# Minibinder design against a Flavobacteriaceae thioredoxin domain-containing protein

The target is a thioredoxin domain-containing protein from Flavobacteriaceae.

Target sequence: MIKKMIKKIGVIFAVSLALLSCSSQSPTEFSKEALADVFVAINTKEEVPFKDILAKNKGKKILIDVWASWCTDCLENLPAVKKAQEENPEMVFLYLSLDRKLEDWHSSVERLNIKGQHYFMQSGWEGSFAKFLGLSWIPRYLLIDEQGKIVVFNQTKVSAILMAKNVKK

Starting minibinder sequence: QSIGDYFEAYQYYKRKLRNGEFDFDEEFEDFVDTLLELMEYFKEQGDTENFEKVFNDLIKVIKLYLEYLENQ

Folding the sequences together gives this model.
């Protein structure tokens, strides 16, 4: 049984690696479906499409942190994100939460004292925004430039995003 | 169940292991099932990096379980 599973995994990996080696470049623009996906703002509790969150922040670089209060890996990385936020006051830090309940999310942001902009991912893992990201693991970081273009599409470490060339450009 | 449900369970069990709160008698089977589901998902997606992370944790929890059984 285990040997048959290992053989299947090996074949699938070989085929998958070949497909990935022929694969595309990371997107530089959000899809129309991702832009239309609905979030909930932490203070007003109003529903906001992602396109409006981007438009609000035009002219500033945006670090997106997709996280949740139940996510052990997210909480372990939070001190590094907070340090980066303190070191980059001109950037927008945009925290998008996959918590299941608004109350868990809101109380956790307060308890953890996380500054920045906070939105709840109302559509969750199956929504258009998460599907555009190919989201399968959090924390997930993206870097968005002053024009709303994606500069870094997929990163798991905040320090890698904030290398001088990404931030200064 | 969705991939998000399995990922949440994975994070939950990791926290319990870290804090010494993991119940090897009641939770081991569910944790292994969770890890296997995530491995299958990442295999189908061709995500070797996350497959390896989950696989390493599967090996780790099996070793911890064997140590637990020896100390009974």
């Amino acid at each position: 049984m285990i040997k048959k599973m290992i053989k299947k995994i090996g074949v699938i990996f070989a085929v998958s690696l070949a497909l990935l080696s022929c694969s595309s470049q990371s997107p530089t623009e959000f899809s129309k479906e991702a832009l239309a996906d609905v979030f909930v703002a932490i203070n007003t509790k109003e529903e906001v499409p992602f396109k409006d969150i981007l438009a609000k922040n035009k002219g500033k670089k945006i670090l997106i942190d997709v996280w949740a209060s139940w996510c052990t890996d997210c909480l372990e990385n939070l001190p590094a994100v907070k340090k980066a936020q303190e070191e980059n006051p001109e950037m927008v830090f945009l925290y998008l939460s996959l918590d299941r309940k608004l109350e868990d999310w809101h109380s956790s942001v307060e308890r953890l004292n996380i500054k920045g902009q906070h939105y709840f991912m109302q559509s969750g893992w199956e929504g258009s925004f998460a599907k555009f990201l190919g989201l399968s693991w959090i924390p997930r970081y993206l870097l968005i430039d002053e024009q709303g273009k994606i500069v870094v599409f997929n990163q798991t470490k905040v320090s890698a995003i904030l290398m001088a060339k990404n931030v200064k450009k | 169940q969705s991939i998000g449900d399995y990922f949440e369970a994975y994070q939950y069990y990791k926290r319990k292991l870290r804090n010494g709160e993991f119940d090897f008698d009641e939770e081991f089977e569910d944790f292994v099932d969770t890890l296997l589901e995530l491995m299958e998902y990442f295999k189908e997606q061709g995500d070797t990096e996350n497959f390896e992370k989950v696989f390493n944790d599967l090996i780790k929890v099996i070793k911890l379980y064997l140590e637990y059984l020896e100390n009974q």

All structures here are computed models, and every effect on binding is an estimate that no experiment has checked.

Round 1. Y10H leaves predicted binding about where it was. Tyr10, on the binder's first helix, rests against target Trp137, and histidine keeps that contact while the binder shifts its position. Either ring appears able to lie against the indole. The starting design remains the parent sequence.

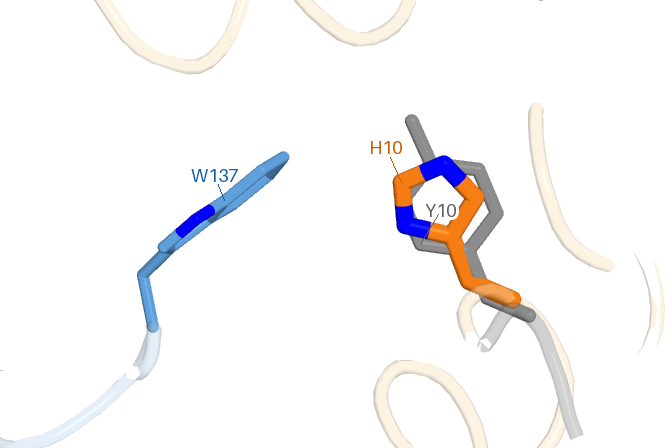
Y10H beside target Trp137, with the old side chain in gray, the new one in orange and the target in blue. Only one of the repeated predictions is pictured each time, with dashes for its possible hydrogen bonds; the text counts only contacts that most of the models share.

Round 2. R15M gives a better predicted binder. Arg15 in helix 1 only grazes target Thr72, whereas methionine packs against it and makes a backbone hydrogen bond to it. Binder Lys14 also gains contact with Thr72. An uncharged, flexible side chain probably settles against the threonine more easily than arginine does. R15M enters the parent sequence.

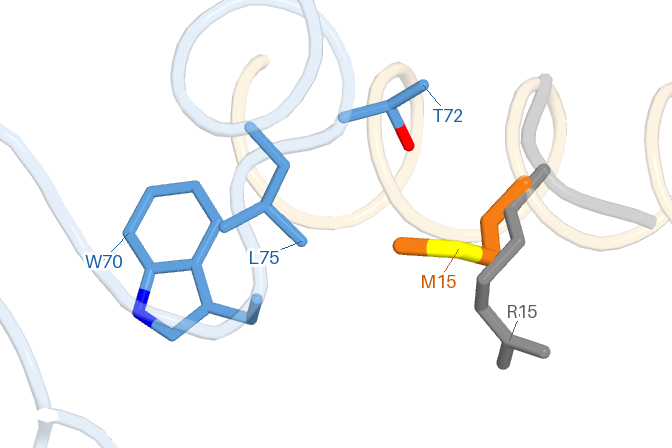
R15M with target Trp70, Thr72 and Leu75.

Round 3. With F7M+F42V+E49G, the design is a poorer predicted binder. Binder Phe7 touches target Trp70, Trp125, Trp137 and Ile138; methionine keeps the tryptophans but loses Ile138. Val42 retains target Trp137 but not Ser136, and Gly49 gives up a marginal contact with target Thr156. The binder moves, and its Gln11 loses packing against target Cys71 and hydrogen bonds with Thr72. New contacts from binder Ile3, Tyr41 and Gln45 to target Trp125, Leu135 and Ser136, respectively, apparently do not compensate. No single substitution can be blamed, and none is kept.

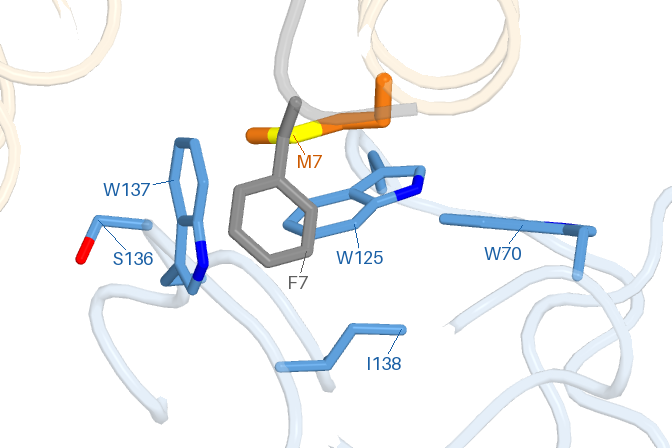
F7M among target Trp70, Trp125, Ser136, Trp137 and Ile138.

Round 4. N50F is a better predicted binder than the parent sequence. Asn50 in helix 3 already meets target Trp137, and phenylalanine holds that contact while reaching target Thr156. The larger, nonpolar ring plausibly covers the tryptophan and the nearby threonine better than a small amide can. The substitution is carried forward.

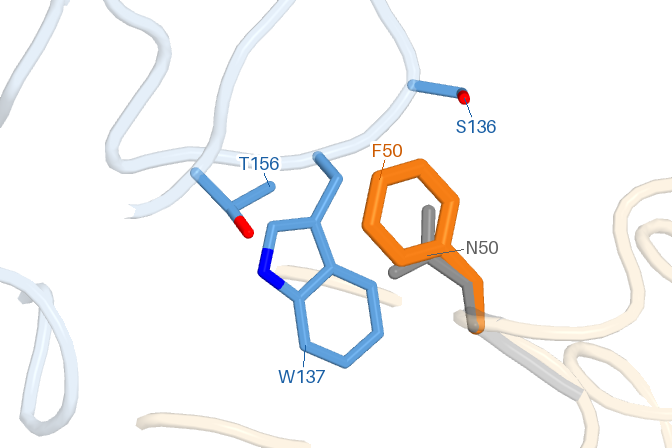
N50F near target Ser136, Trp137 and Thr156, with the old binder laid onto the new pose.

Round 5. F7Q produces a far poorer predicted binder. The variant cannot be placed reliably on the target, so its contacts are unknown. In the parent sequence, Phe7 sits among target Trp70, Trp125, Trp137 and Ile138. A polar amide is probably ill suited to this hydrophobic cluster, where it would lose water and cover less surface. Phe7 stays.

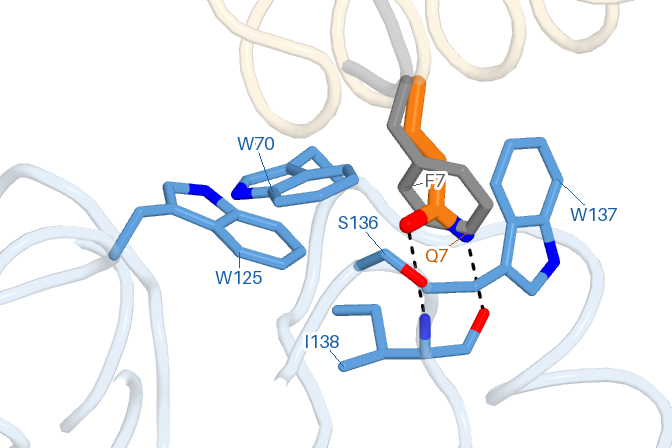
F7Q with target Trp70, Trp125, Ser136, Trp137 and Ile138.

Round 6. F42K makes the design a poorer predicted binder. Phe42 in helix 2 lies against target Trp137; lysine still touches it and adds a hydrogen bond to target Ser136. That bond seems not to repay the cost of replacing an aromatic ring with a flexible, charged chain beside the indole. The substitution is dropped.

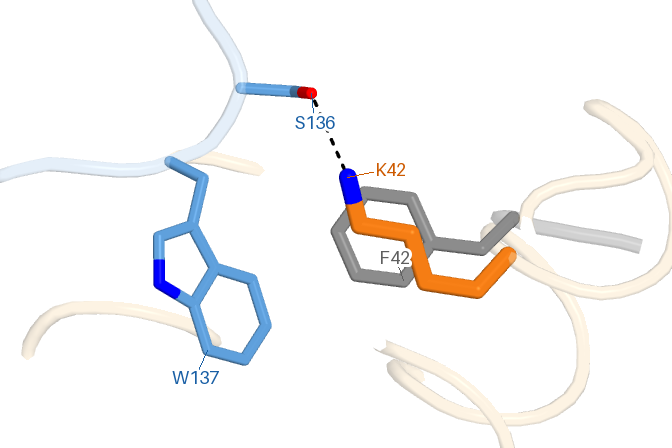
F42K beside target Ser136 and Trp137.

Round 7. F51H is neither a better nor a poorer predicted binder. Phe51 in helix 3 contacts Ser16, in the target's largely hydrophobic N-terminal stretch. Histidine finds no consistent partner and the binder shifts, which suggests that the old contact contributes little. The parent sequence is unchanged.

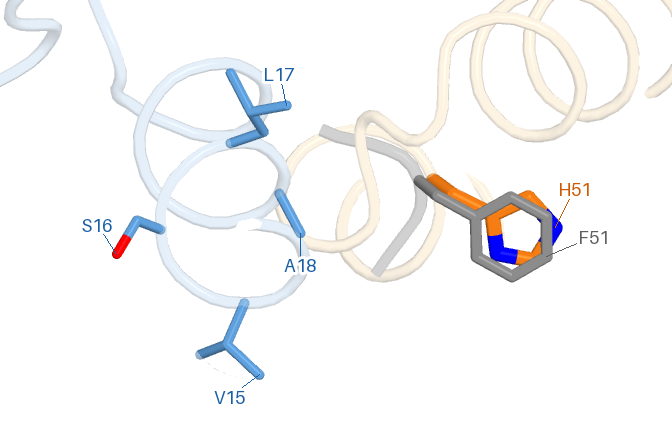
F51H near target Val15, Ser16, Leu17 and Ala18.

Round 8. G4Y+T48V+K53R yields a better predicted binder. Gly4 in helix 1 hardly reaches target Trp125, while tyrosine packs against both Trp125 and Glu126. In helix 3, Arg53 keeps the lysine's contact with target Trp137 and adds a hydrogen bond to Thr156. Val48 loses the threonine's faint contact with target Leu19. The added ring and the new hydrogen bond are both plausible sources of the gain, but their effects are not separated. All three substitutions join the parent sequence.

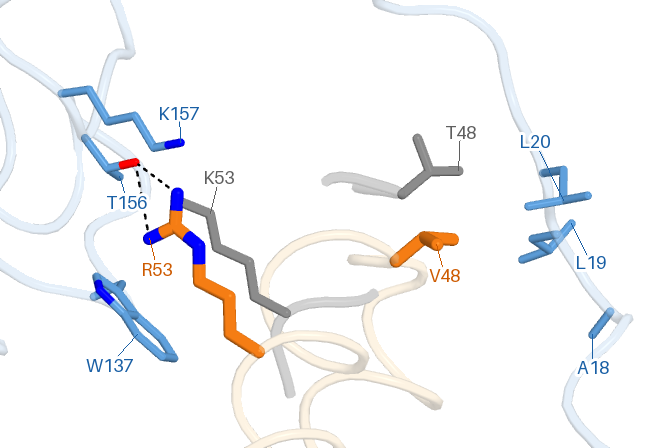
K53R and T48V with target Ala18, Leu19, Leu20, Trp137, Thr156 and Lys157.

Round 9. Combining Y41Q+F50M+L58F results in a poorer predicted binder. Gln41 loses the tyrosine's light touch on target Ser136, and Met50 keeps target Trp137 but no longer reaches Thr156. Phe58 meets target Met5 and Ile9, where leucine had no regular partner. A cost at position 50 would agree with round 4, although the other substitutions may share responsibility. The set is discarded.

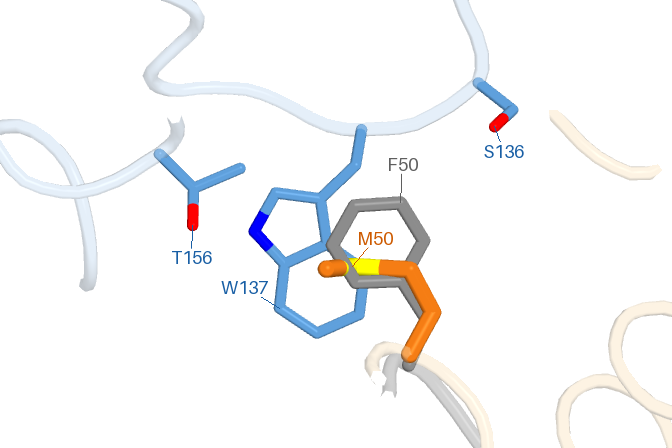
F50M beside target Ser136, Trp137 and Thr156.

Round 10. D5E+K14Q+E40D is a far poorer predicted binder, with no dependable placement on the target. In the parent sequence, Asp5 forms a salt bridge with target Arg100, and Lys14 pairs with target Asp73 while touching Thr72. Binder Glu40 has no lasting target contact. Glutamine removes the positive charge at position 14, and glutamate lengthens the acid at position 5. Disturbed charge pairing is a likely explanation, though the round isolates neither change. None is retained.

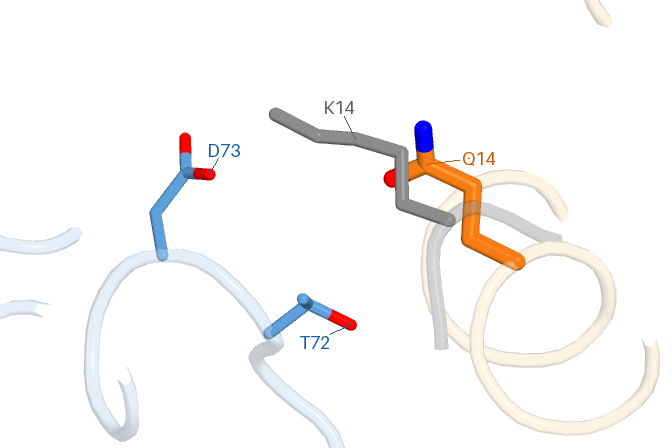
K14Q with target Thr72 and Asp73.

Round 11. After F55Y, predicted binding is essentially unchanged. Phe55 in helix 3 has no regular target partner, while tyrosine lies against target Phe13. As in round 7, contact with the N-terminal stretch seems to count for little. The parent sequence keeps Phe55.

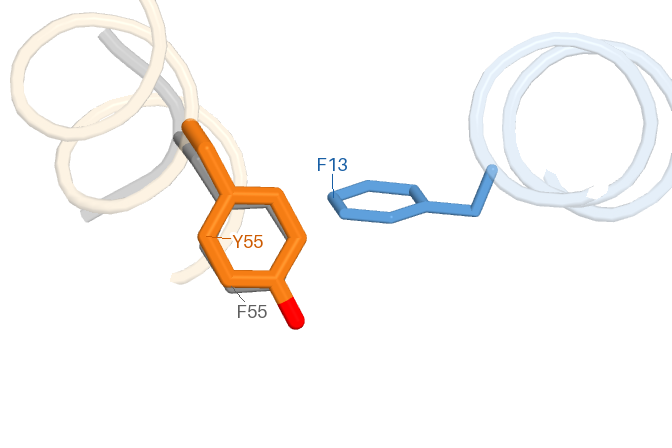
F55Y beside target Phe13.

Round 12. L36Y gives a comparable predicted binder. Neither leucine nor tyrosine at this helix 2 position engages the target consistently, so the added ring presumably has nothing to work with. It is not adopted.

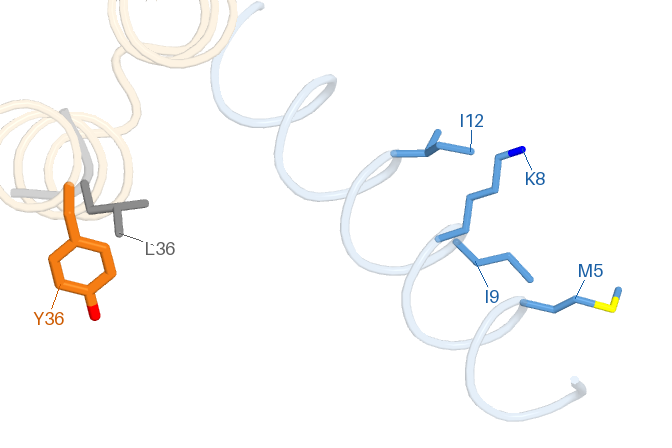
L36Y with target Met5, Lys8, Ile9 and Ile12.

Round 13. F7V+Q11K+K14Q turns the design into a far poorer predicted binder, and no trustworthy complex emerges. Valine removes the ring that fills the target's tryptophan cluster. Lysine replaces binder Gln11, which packs against target Trp70, Cys71 and Asp73 and hydrogen bonds with Thr72 and Asp73, including their backbones. Gln14 cannot form the salt bridge to target Asp73. Any of these helix 1 changes could be damaging, and their shares are unknown. The parent sequence stands.

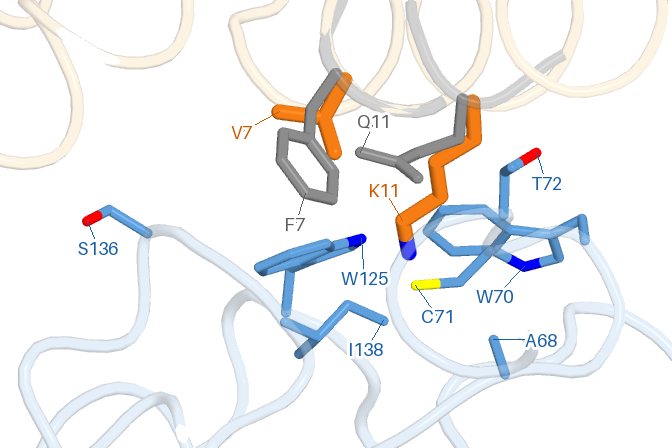
Q11K and F7V, laid onto the earlier design's pose, with target residues including Trp70, Cys71, Thr72, Trp125 and Ile138.

Round 14. F42Y+K43A+F55Y is about level with the parent sequence as a predicted binder. Tyr42 preserves the contact with target Trp137, touches Ser136 and hydrogen bonds to its backbone. Ala43 brushes target Ile12, Val15 and Leu19, where lysine had no steady partner, and position 55 stays unengaged. Binder Asp33 gains a salt bridge with target Lys4. The contacts do not explain why these additions bring no benefit, and the set is left out.

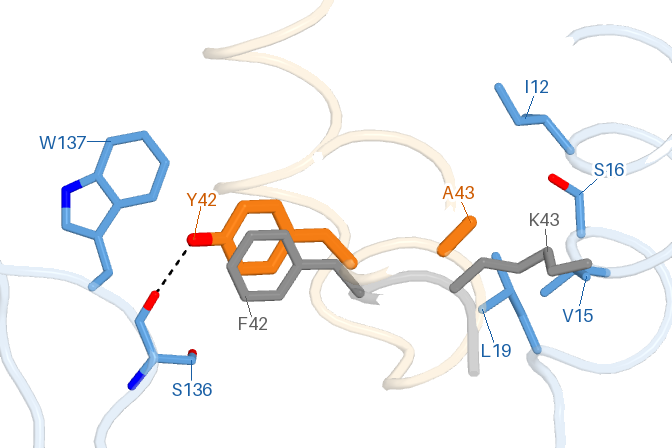
F42Y and K43A with target Ile12, Val15, Ser16, Leu19, Ser136 and Trp137.

Round 15. E29Y makes no appreciable difference to predicted binding. Position 29 in helix 2 has no persistent target contact as either glutamate or tyrosine, which probably explains the tolerance. Glu29 is retained.

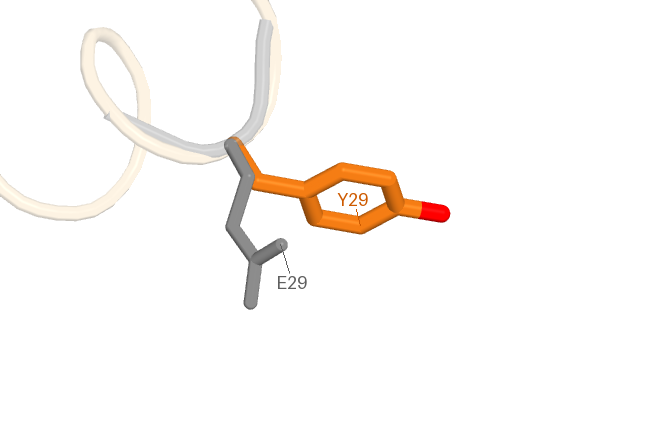
E29Y, with the old binder laid onto the new pose and no target residue near enough to draw.

The best design comes from round 8 and carries G4Y+R15M+T48V+N50F+K53R. It is a far better predicted binder than the starting design, and its interface is modeled with confidence.

Final sequence: QSIYDYFEAYQYYKMKLRNGEFDFDEEFEDFVDTLLELMEYFKEQGDVEFFERVFNDLIKVIKLYLEYLENQ

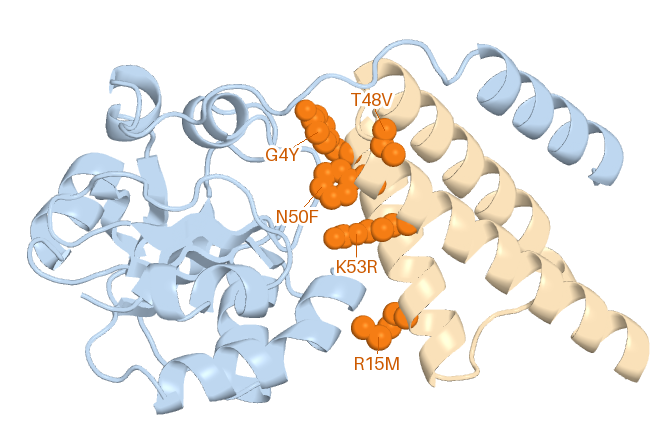
The final complex, with the target in pale blue, the binder in pale orange and side chains that differ from the start as orange spheres.

The predictions favor a binder that covers the target's tryptophans with aromatic side chains. The clearest case is binder Phe7, among target Trp70, Trp125, Trp137 and Ile138. Binder Tyr10, Phe42, Phe50, Arg53 and Val54 surround target Trp137. Phenylalanine is preferred to asparagine at position 50, while histidine at 10 and, in combination, tyrosine at 42 are tolerated. Tyr4 against target Trp125 and Glu126, and Arg53 bonded to target Thr156, are favored as part of a joint change.

Along helix 1, the models also favor keeping the polar pairings: Asp5 and Glu8 with target Arg100, the Gln11 amide with target Thr72 and Asp73, and positively charged Lys14 with Asp73. This rests on contacts and combined substitutions, and Glu8 is never varied. At position 15, methionine suits target Thr72 better than arginine.

The predictions argue against glutamine at position 7, lysine at 42, and combinations that strip interface rings or disturb the polar pairings. They show no benefit from tyrosine at the unengaged positions 29 and 36, or from variants that add contacts with the target's N-terminal stretch.